User: The target is histone-lysine N-methyltransferase, H3 lysine-79 specific, from Suessiales.

Target sequence: MASAEKPSSEAEHGTEPDDEDPVFATVFPPSSKLDAYGMAFDDMAVFENAGHSREHIGMLATYGFVNFRGMRTLLTGIAARLRPRRGGEGEKEQQLPLAQALSGARFLDLGSGDGRAVIGAAVLVPTLAEAAGVELSVSRNDLALRNRARLPEHLRAVVRFEQCDIMHVEPARIGATEIVWLANLRFPDETVEAINTWLEENCAVEVDAVIATLRECHFSRPHTQWTEQVSMSWNPAGWPVFCYHLPARNPSTA

Starting binder: MTNEEIRAFLREGKLPGDYQEKLVPHWPDDPDDYSAFEKALADLGLDEETKDLIREAVRKAMERRQ

Backbone model:
């Protein structure tokens, strides 16, 4: 098999330790990214019935995902904002493991595809109250459910997938979600704007929320923002993720 | 992406996203007018076997729209 031109697919770059979690790798072996790559022909009608133009459906059918290392980076940055250390030690901040820092939080992926980000979050933070995804594509959501079925029972228990338009998620559910992932890089501009408006109206009601996106948002509500450099399928070295921390509207439980 | 890889997707009833983005805007609405679709399909540089699988998949999907 060896040849003088053997590509640098010796894969030293693709086998970094963060990408080798045994549970995650069992559910998402390297070949699994091809499964996420395509969308079934029958999903076109689902998107048309939801009001998307054919141009937008083609754009929404793109592939790309945050990989496991990227999810670790993203959730670590989010934890620092949602669950800041009390009286933190400056130089040796003994960050709690993610499972302790984000215990009891709810994670929601809006446009969850094959479930990779949701399952990655559950593997990294098995103490989440919920790691959920909503996905309009029937075929991609079915794949997510099959991927979920490969998880050990204790992780399956916190992972949920629903075939649903992002804009039809119950407002009370979004208002109670601490971590929202919206991988909207290839979304049409008007879709991005509609979702951002809807999120601003409905998120962060009883809990603080972090909304993490691939496209910049301009929220009018009080918020702080920062950027994480997150490893992605199309750029393992890092891609900017725009993060917005919105304080709860009702910080004391009503 | 090779023609063989694309055909593997097509056998599972899927179209890879790059090709969906290029083809879906030109999907036929009229069963008698595939001209825009055929022009877009020709521009993809695919072999005839792969294009035939795409044509069949689109025809079946159009039949199910009703």
């Amino acid at each position: 098999m060896a040849s003088a031109e053997k590509p640098s697919s010796e894969a030293e770059h693709g086998t970094e330790p963060d990408d080798e979690d045994p549970v995650f790798a069992t559910v998402f072996p390297p070949s699994s990214k091809l499964d996420a790559y395509g969308m079934a022909f029958d999903d076109m009608a689902v998107f048309e019935n939801a009001g998307h133009s054919r141009e937008h459906i083609g754009m929404l059918a793109t592939y790309g995902f945050v990989n496991f290392r990227g999810m670790r980076t993203l959730l670590t940055g989010i934890a620092a904002r949602l669950r800041p250390r009390r009286g933190g030690e400056g130089e040796k901040e003994q960050q709690l493991p993610l499972a302790q820092a984000l215990s009891g939080a709810r994670f929601l992926d809006l446009g969850s595809g094959d479930g990779r980000a949701v399952i990655g979050a559950a593997v990294l933070v098995p103490t989440l109250a919920e790691a959920a995804g909503v996905e309009l594509s029937v075929s991609r959501n079915d794949l997510a459910l099959r991927n979920r079925a490969r998880l050990p029972e204790h992780l399956r228990a916190v992972v949920r997938f629903e075939q649903c338009d992002i804009m039809h998620v119950e407002p009370a559910r979004i208002g109670a979600t601490e971590i929202v992932w919206l991988a909207n890089l290839r979304f049409p501009d008007e879709t991005v704007e509609a979702i951002n408006t809807w999120l601003e109206e409905n998120c962060a009601v009883e809990v603080d929320a972090v909304i993490a996106t691939l496209r910049e948002c301009h929220f009018s509500r009080p918020h702080t923002q920062w950027t994480e450099q997150v490893s992605m399928s199309w750029n393992p070295a890092g891609w900017p993720v725009f993060c917005y921390h919105l304080p709860a509207r009702n910080p004391s439980t009503a | 992406m090779t023609n063989e890889e694309i055909r593997a997707f097509l056998r599972e009833g899927k179209l890879p996203g790059d090709y969906q983005e290029k083809l879906v805007p030109h999907w036929p609405d009229d069963p008698d007018d595939y001209s825009a679709f055929e022009k877009a399909l020709a521009d993809l540089g695919l072999d005839e076997e792969t294009k035939d699988l795409i044509r069949e998949a689109v025809r079946k999907a159009m039949e199910r729209r009703q």

Expert: All structures and binding effects here are computed predictions, not measurements.

User: In the first trial, would the binder bind better or worse after Met1 to Trp and Lys14 to Gln?

Expert: Worse, the prediction suggests. Binder Met1 lies against target Tyr37, and Lys14, on the binder's strand, against target Met39 and Ala40. The variant has no reliable bound structure, so contacts cannot say which mutation is responsible. Neither is kept.

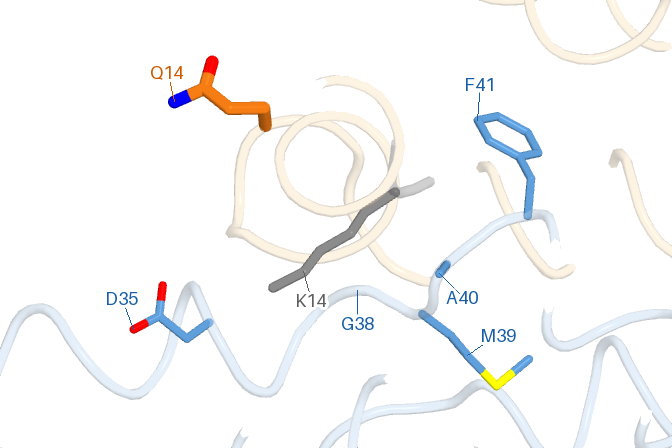
Lys14 to Gln overlaid on the earlier pose, with the old side chain gray, the new one orange, and target residues including Met39 and Ala40 blue. In every panel, a dashed line is a polar contact in that particular model; the text counts only contacts that most of the models share.

User: Does Gly13 to Glu leave binding unchanged?

Expert: No, predicted binding goes down. This loop glycine hydrogen-bonds to target Phe41, backbone to backbone. The variant's placement is uncertain, but the bond may need a backbone shape that glycine adopts more easily. Gly13 stays.

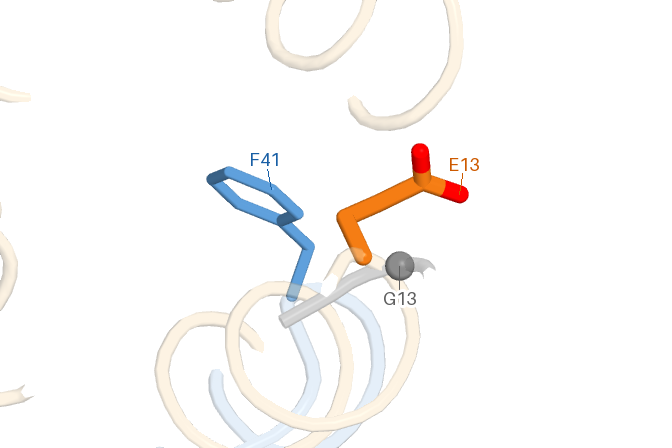
Gly13 to Glu overlaid on the earlier pose, beside target Phe41.

User: Explain what Phe9 to Met does to binding.

Expert: It enhances predicted binding. In the binder's first helix, Phe9 touches target Leu34, Tyr37 and Gly38, whereas Met9 keeps only Gly38. Elsewhere, binder Met1 and Glu5 gain contact with target Leu34, and binder Glu21 with target Thr62. Binder Asp18 loses its hydrogen bond to target Tyr37, and binder Gln20 its packing against target Met39. The slimmer, flexible side chain may let the binder settle differently. This becomes the best design so far.

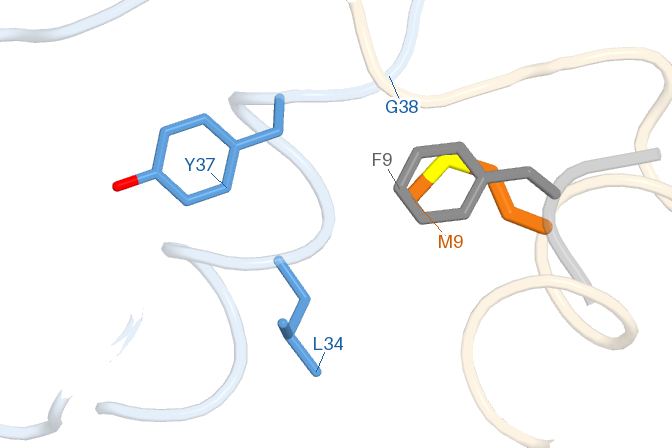
Phe9 to Met, with target Leu34, Tyr37 and Gly38.

User: True or false: Asp18 to Ile would cost this design some binding.

Expert: True, some binding is predicted to be lost. Either residue, in the second helix, only grazes target Thr62, while binder Glu21 switches from packing against that threonine to hydrogen-bonding with it. These small shifts do not explain the loss. Asp18 stays.

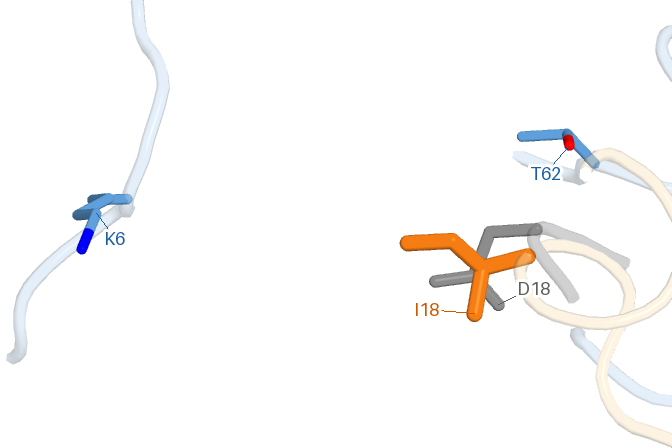
Asp18 to Ile, with target Lys6 and Thr62.

User: Any binding benefit from Gln20 to Arg with Val24 to Glu?

Expert: None, the pair is a predicted liability. Both sit in the second helix. Arg20 keeps glutamine's hydrogen bond to the target Met39 backbone, bonds to the Ala40 backbone too, and reaches target Phe41 and Ala61. However, Val24 nestles against target Met44, Arg54 and Ile57, whereas Glu24 meets only Gly58, and binder Val58 loses contact with target Phe41. A charge at valine's largely nonpolar site may be the cost, though the trial does not separate the mutations. Both are dropped.

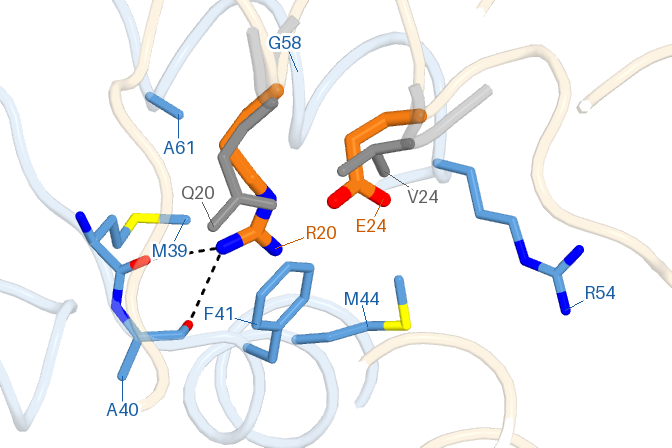
Gln20 to Arg and Val24 to Glu, with target residues including Met39, Phe41, Met44 and Gly58.

User: Would binding be better or worse after Arg64 to Tyr?

Expert: Much worse, by the prediction. Arg64, in the fourth helix, forms a salt bridge with target Asp42. Neutral, bulky tyrosine cannot supply that charge pairing and may also fit poorly, though no dependable pose emerges to show it. Arg64 stays.

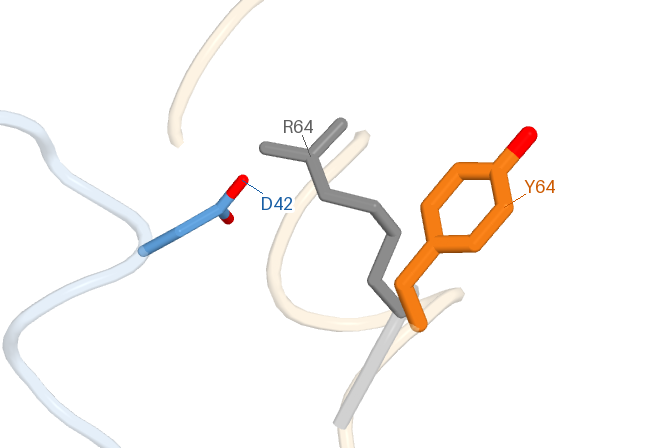
Arg64 to Tyr overlaid on the earlier pose, beside target Asp42.

User: Does Pro25 to Ser leave binding unchanged?

Expert: No, computed binding falls. This loop proline rests against target Glu55, while serine makes no lasting contact. Binder Glu21 also stops packing against target Thr62, and binder Val58 against target Phe41. Proline's rigid ring may help position its surroundings, and it is retained.

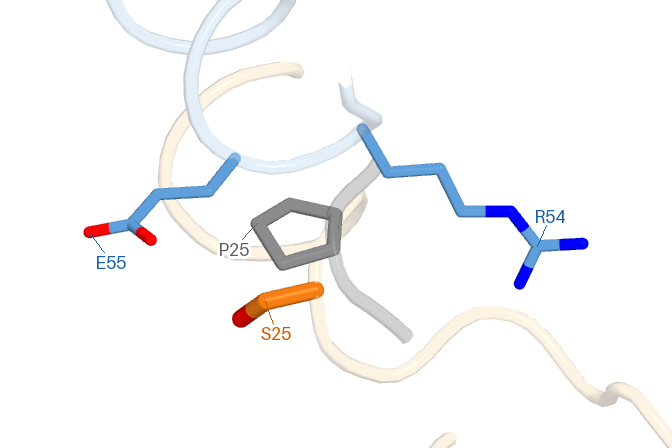
Pro25 to Ser, with target Arg54 and Glu55.

User: Explain what Ala57 to Val with Arg64 to Glu does to binding.

Expert: The pair severely impairs predicted binding. In the fourth helix, Ala57 sits against target Phe41, where branched valine may be crowded. Glu64 would replace the salt bridge to target Asp42 with repulsion. The variant cannot be placed reliably, so either or both could matter. Neither is carried forward.

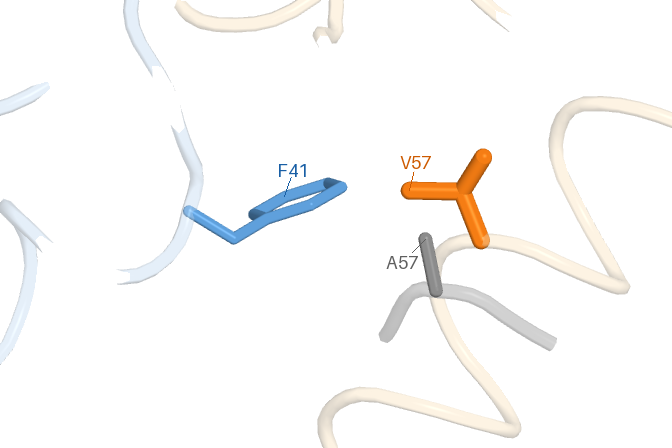
Ala57 to Val, with target Phe41.

User: True or false: Leu15 to Phe would cost the binder some binding.

Expert: True, and the predicted loss is large. Leu15, on the strand, pairs its backbone with target Met39 and lays its side chain against target Phe41. The new contacts are uncertain, but a larger ring could crowd Phe41 and strain the pairing. Leu15 stays.

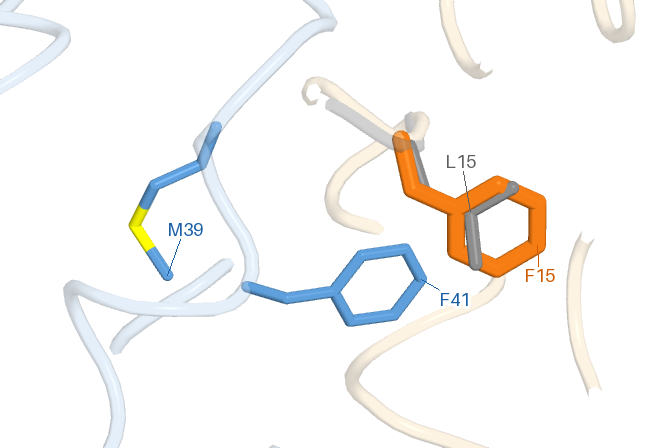
Leu15 to Phe, with target Met39 and Phe41.

User: Any benefit from Lys22 to Asp with Arg64 to Ala?

Expert: None, they are expected to weaken binding. Lys22, in the second helix, has no stable target contact, and Asp22 gains a salt bridge to target Lys6. But Ala64 gives up the bridge to target Asp42, and binder Val58 loses contact with target Phe41. Every variant replacing Arg64 fares worse, suggesting that its bridge matters more than the new one. Both mutations are dropped.

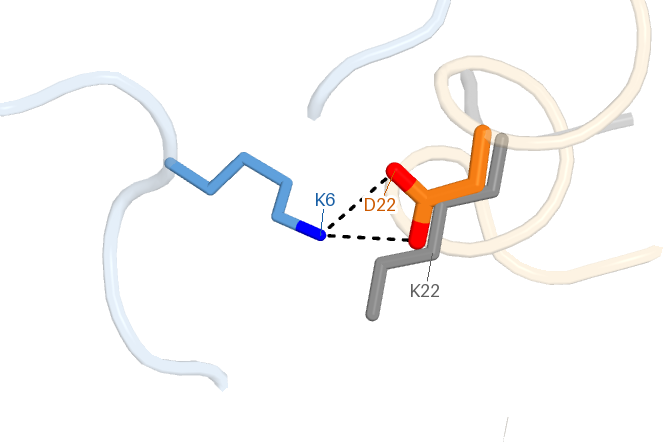
Lys22 to Asp, with target Lys6.

User: Would the binder bind better or worse after Val58 to Ser?

Expert: Worse, as modelled. Val58, in the fourth helix, presses against target Phe41, which serine only brushes. Binder Met1 gains contact with target Tyr37, and binder Lys14 with target Gly38, but these apparently cannot replace nonpolar cover for the ring. Val58 stays.

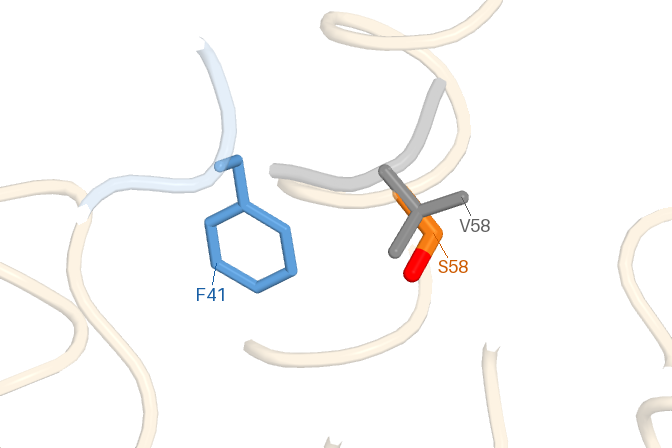
Val58 to Ser, with target Phe41.

User: Does Pro16 to Gly leave binding unchanged?

Expert: No, predicted binding drops sharply. Pro16, on the strand, only skims target Tyr37 and Gly38, and the variant has no trustworthy pose, so contacts explain little. Flexible glycine may loosen the segment whose backbone pairs with the target. Pro16 stays.

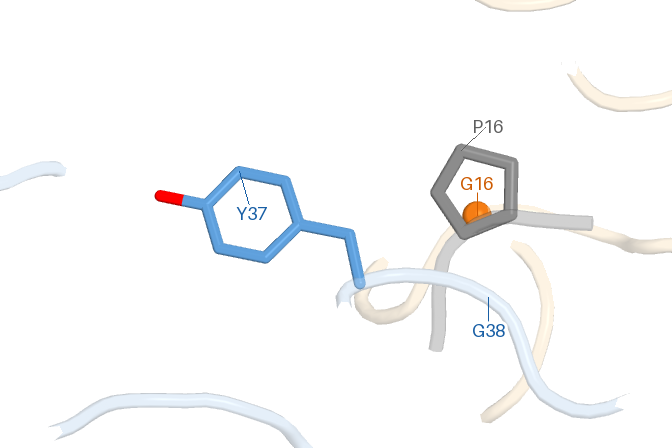
Pro16 to Gly, with target Tyr37 and Gly38.

User: Explain what Gln20 to Met does to binding.

Expert: It strengthens predicted binding. Glutamine's hydrogen bond to the target Met39 backbone gives way to packing against target Phe41 and Ala61, suggesting that a flexible nonpolar chain suits this site. Arginine reaches the same residues in the earlier trial, but carries a charge and comes with Val24 to Glu. Met20 joins Met9 in the best design so far.

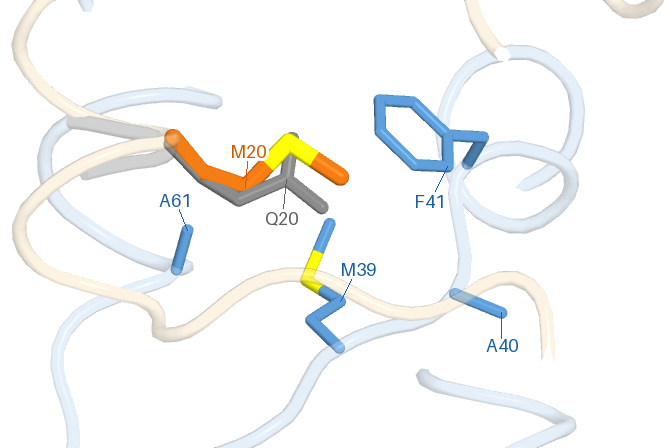
Gln20 to Met, with target Met39, Ala40, Phe41 and Ala61.

User: True or false: Met1 to Ile with Tyr34 to Trp would cost some binding.

Expert: False, the binder is predicted to gain binding. At the binder's tip, Ile1 touches target Leu34, as Met1 does. In its third helix, neither Tyr34 nor Trp34 contacts the target consistently. Binder Met9 now reaches target Leu34, while binder Trp27 loses a backbone hydrogen bond to target Arg54. Better packing around Leu34 or within the binder could help, but neither mutation can be credited alone. Both are kept.

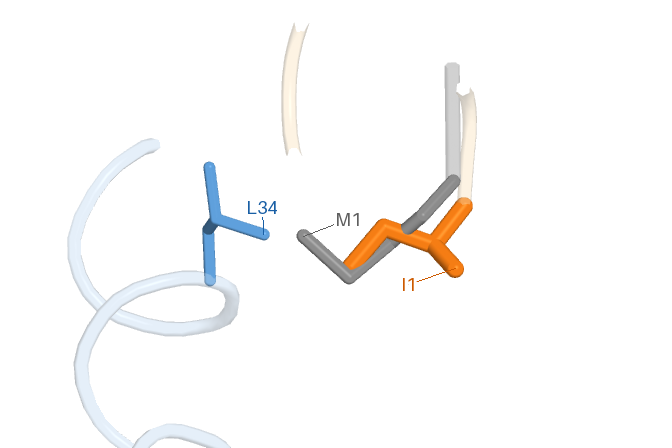
Met1 to Ile, with target Leu34.

User: Any binding benefit from Val24 to Tyr?

Expert: None, it is a predicted setback. Tyrosine keeps valine's contacts with target Met44, Arg54 and Ile57 and adds a hydrogen bond to target Glu48. Binder Met20 and Pro25 gain contact with target Met44 and Glu55, respectively. Binder Trp27 regains its bond to target Arg54 but loses its packing against Met44. The larger ring may displace Trp27, though the contacts give no clear explanation. Val24 stays.

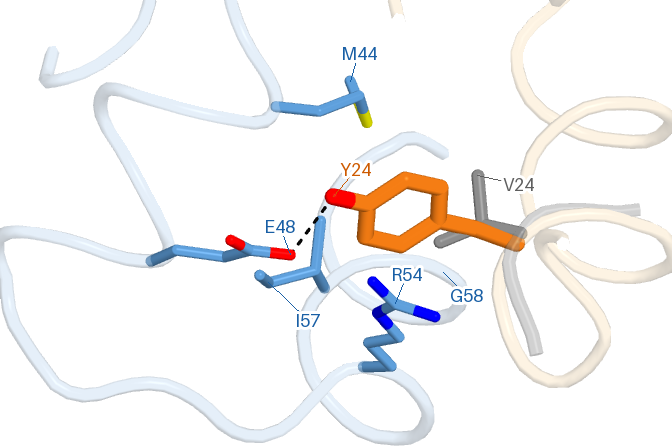
Val24 to Tyr, with target residues including Met44, Glu48, Arg54 and Ile57.

User: Which design is best overall, and what does this target want?

Expert: The best carries Met1 to Ile, Phe9 to Met, Gln20 to Met and Tyr34 to Trp, and is predicted to bind far better than the start.

Final binder: ITNEEIRAMLREGKLPGDYMEKLVPHWPDDPDDWSAFEKALADLGLDEETKDLIREAVRKAMERRQ

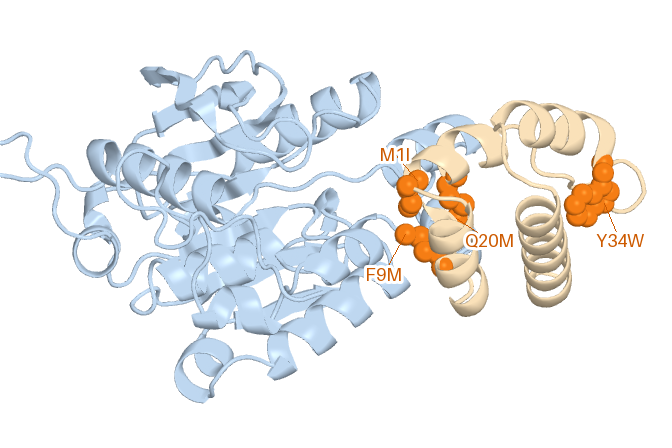
The final complex, with the target pale blue, the binder pale orange and the mutated side chains as orange spheres.

The predictions favor nonpolar cover for target Phe41, supplied by binder Leu10, Leu15, Met20, Trp27 and Ala57, with Val58 retained nearby. They also favor backbone pairing from binder Gly13, Leu15 and Gly17 to target Phe41, Met39 and Tyr37, with Pro16 probably stiffening that stretch.

Around this core, they favor medium-sized nonpolar chains, binder Ile1 and Met9, against target Leu34, and compact Val24 against target Met44 and Ile57. Binder Arg64 supplies a positive charge for target Asp42. Binder Glu21, Asp29 and Arg65 form salt bridges to target Arg186, Arg54 and Glu48, respectively, though no trial tests them.

The predictions disfavor aromatic rings at binder positions 15 and 24, serine at 58, and replacing Gly13, Pro16, Pro25 or Arg64. An added hydrogen bond or salt bridge does not improve predicted binding in these trials when the variant also disturbs Val24 or Arg64.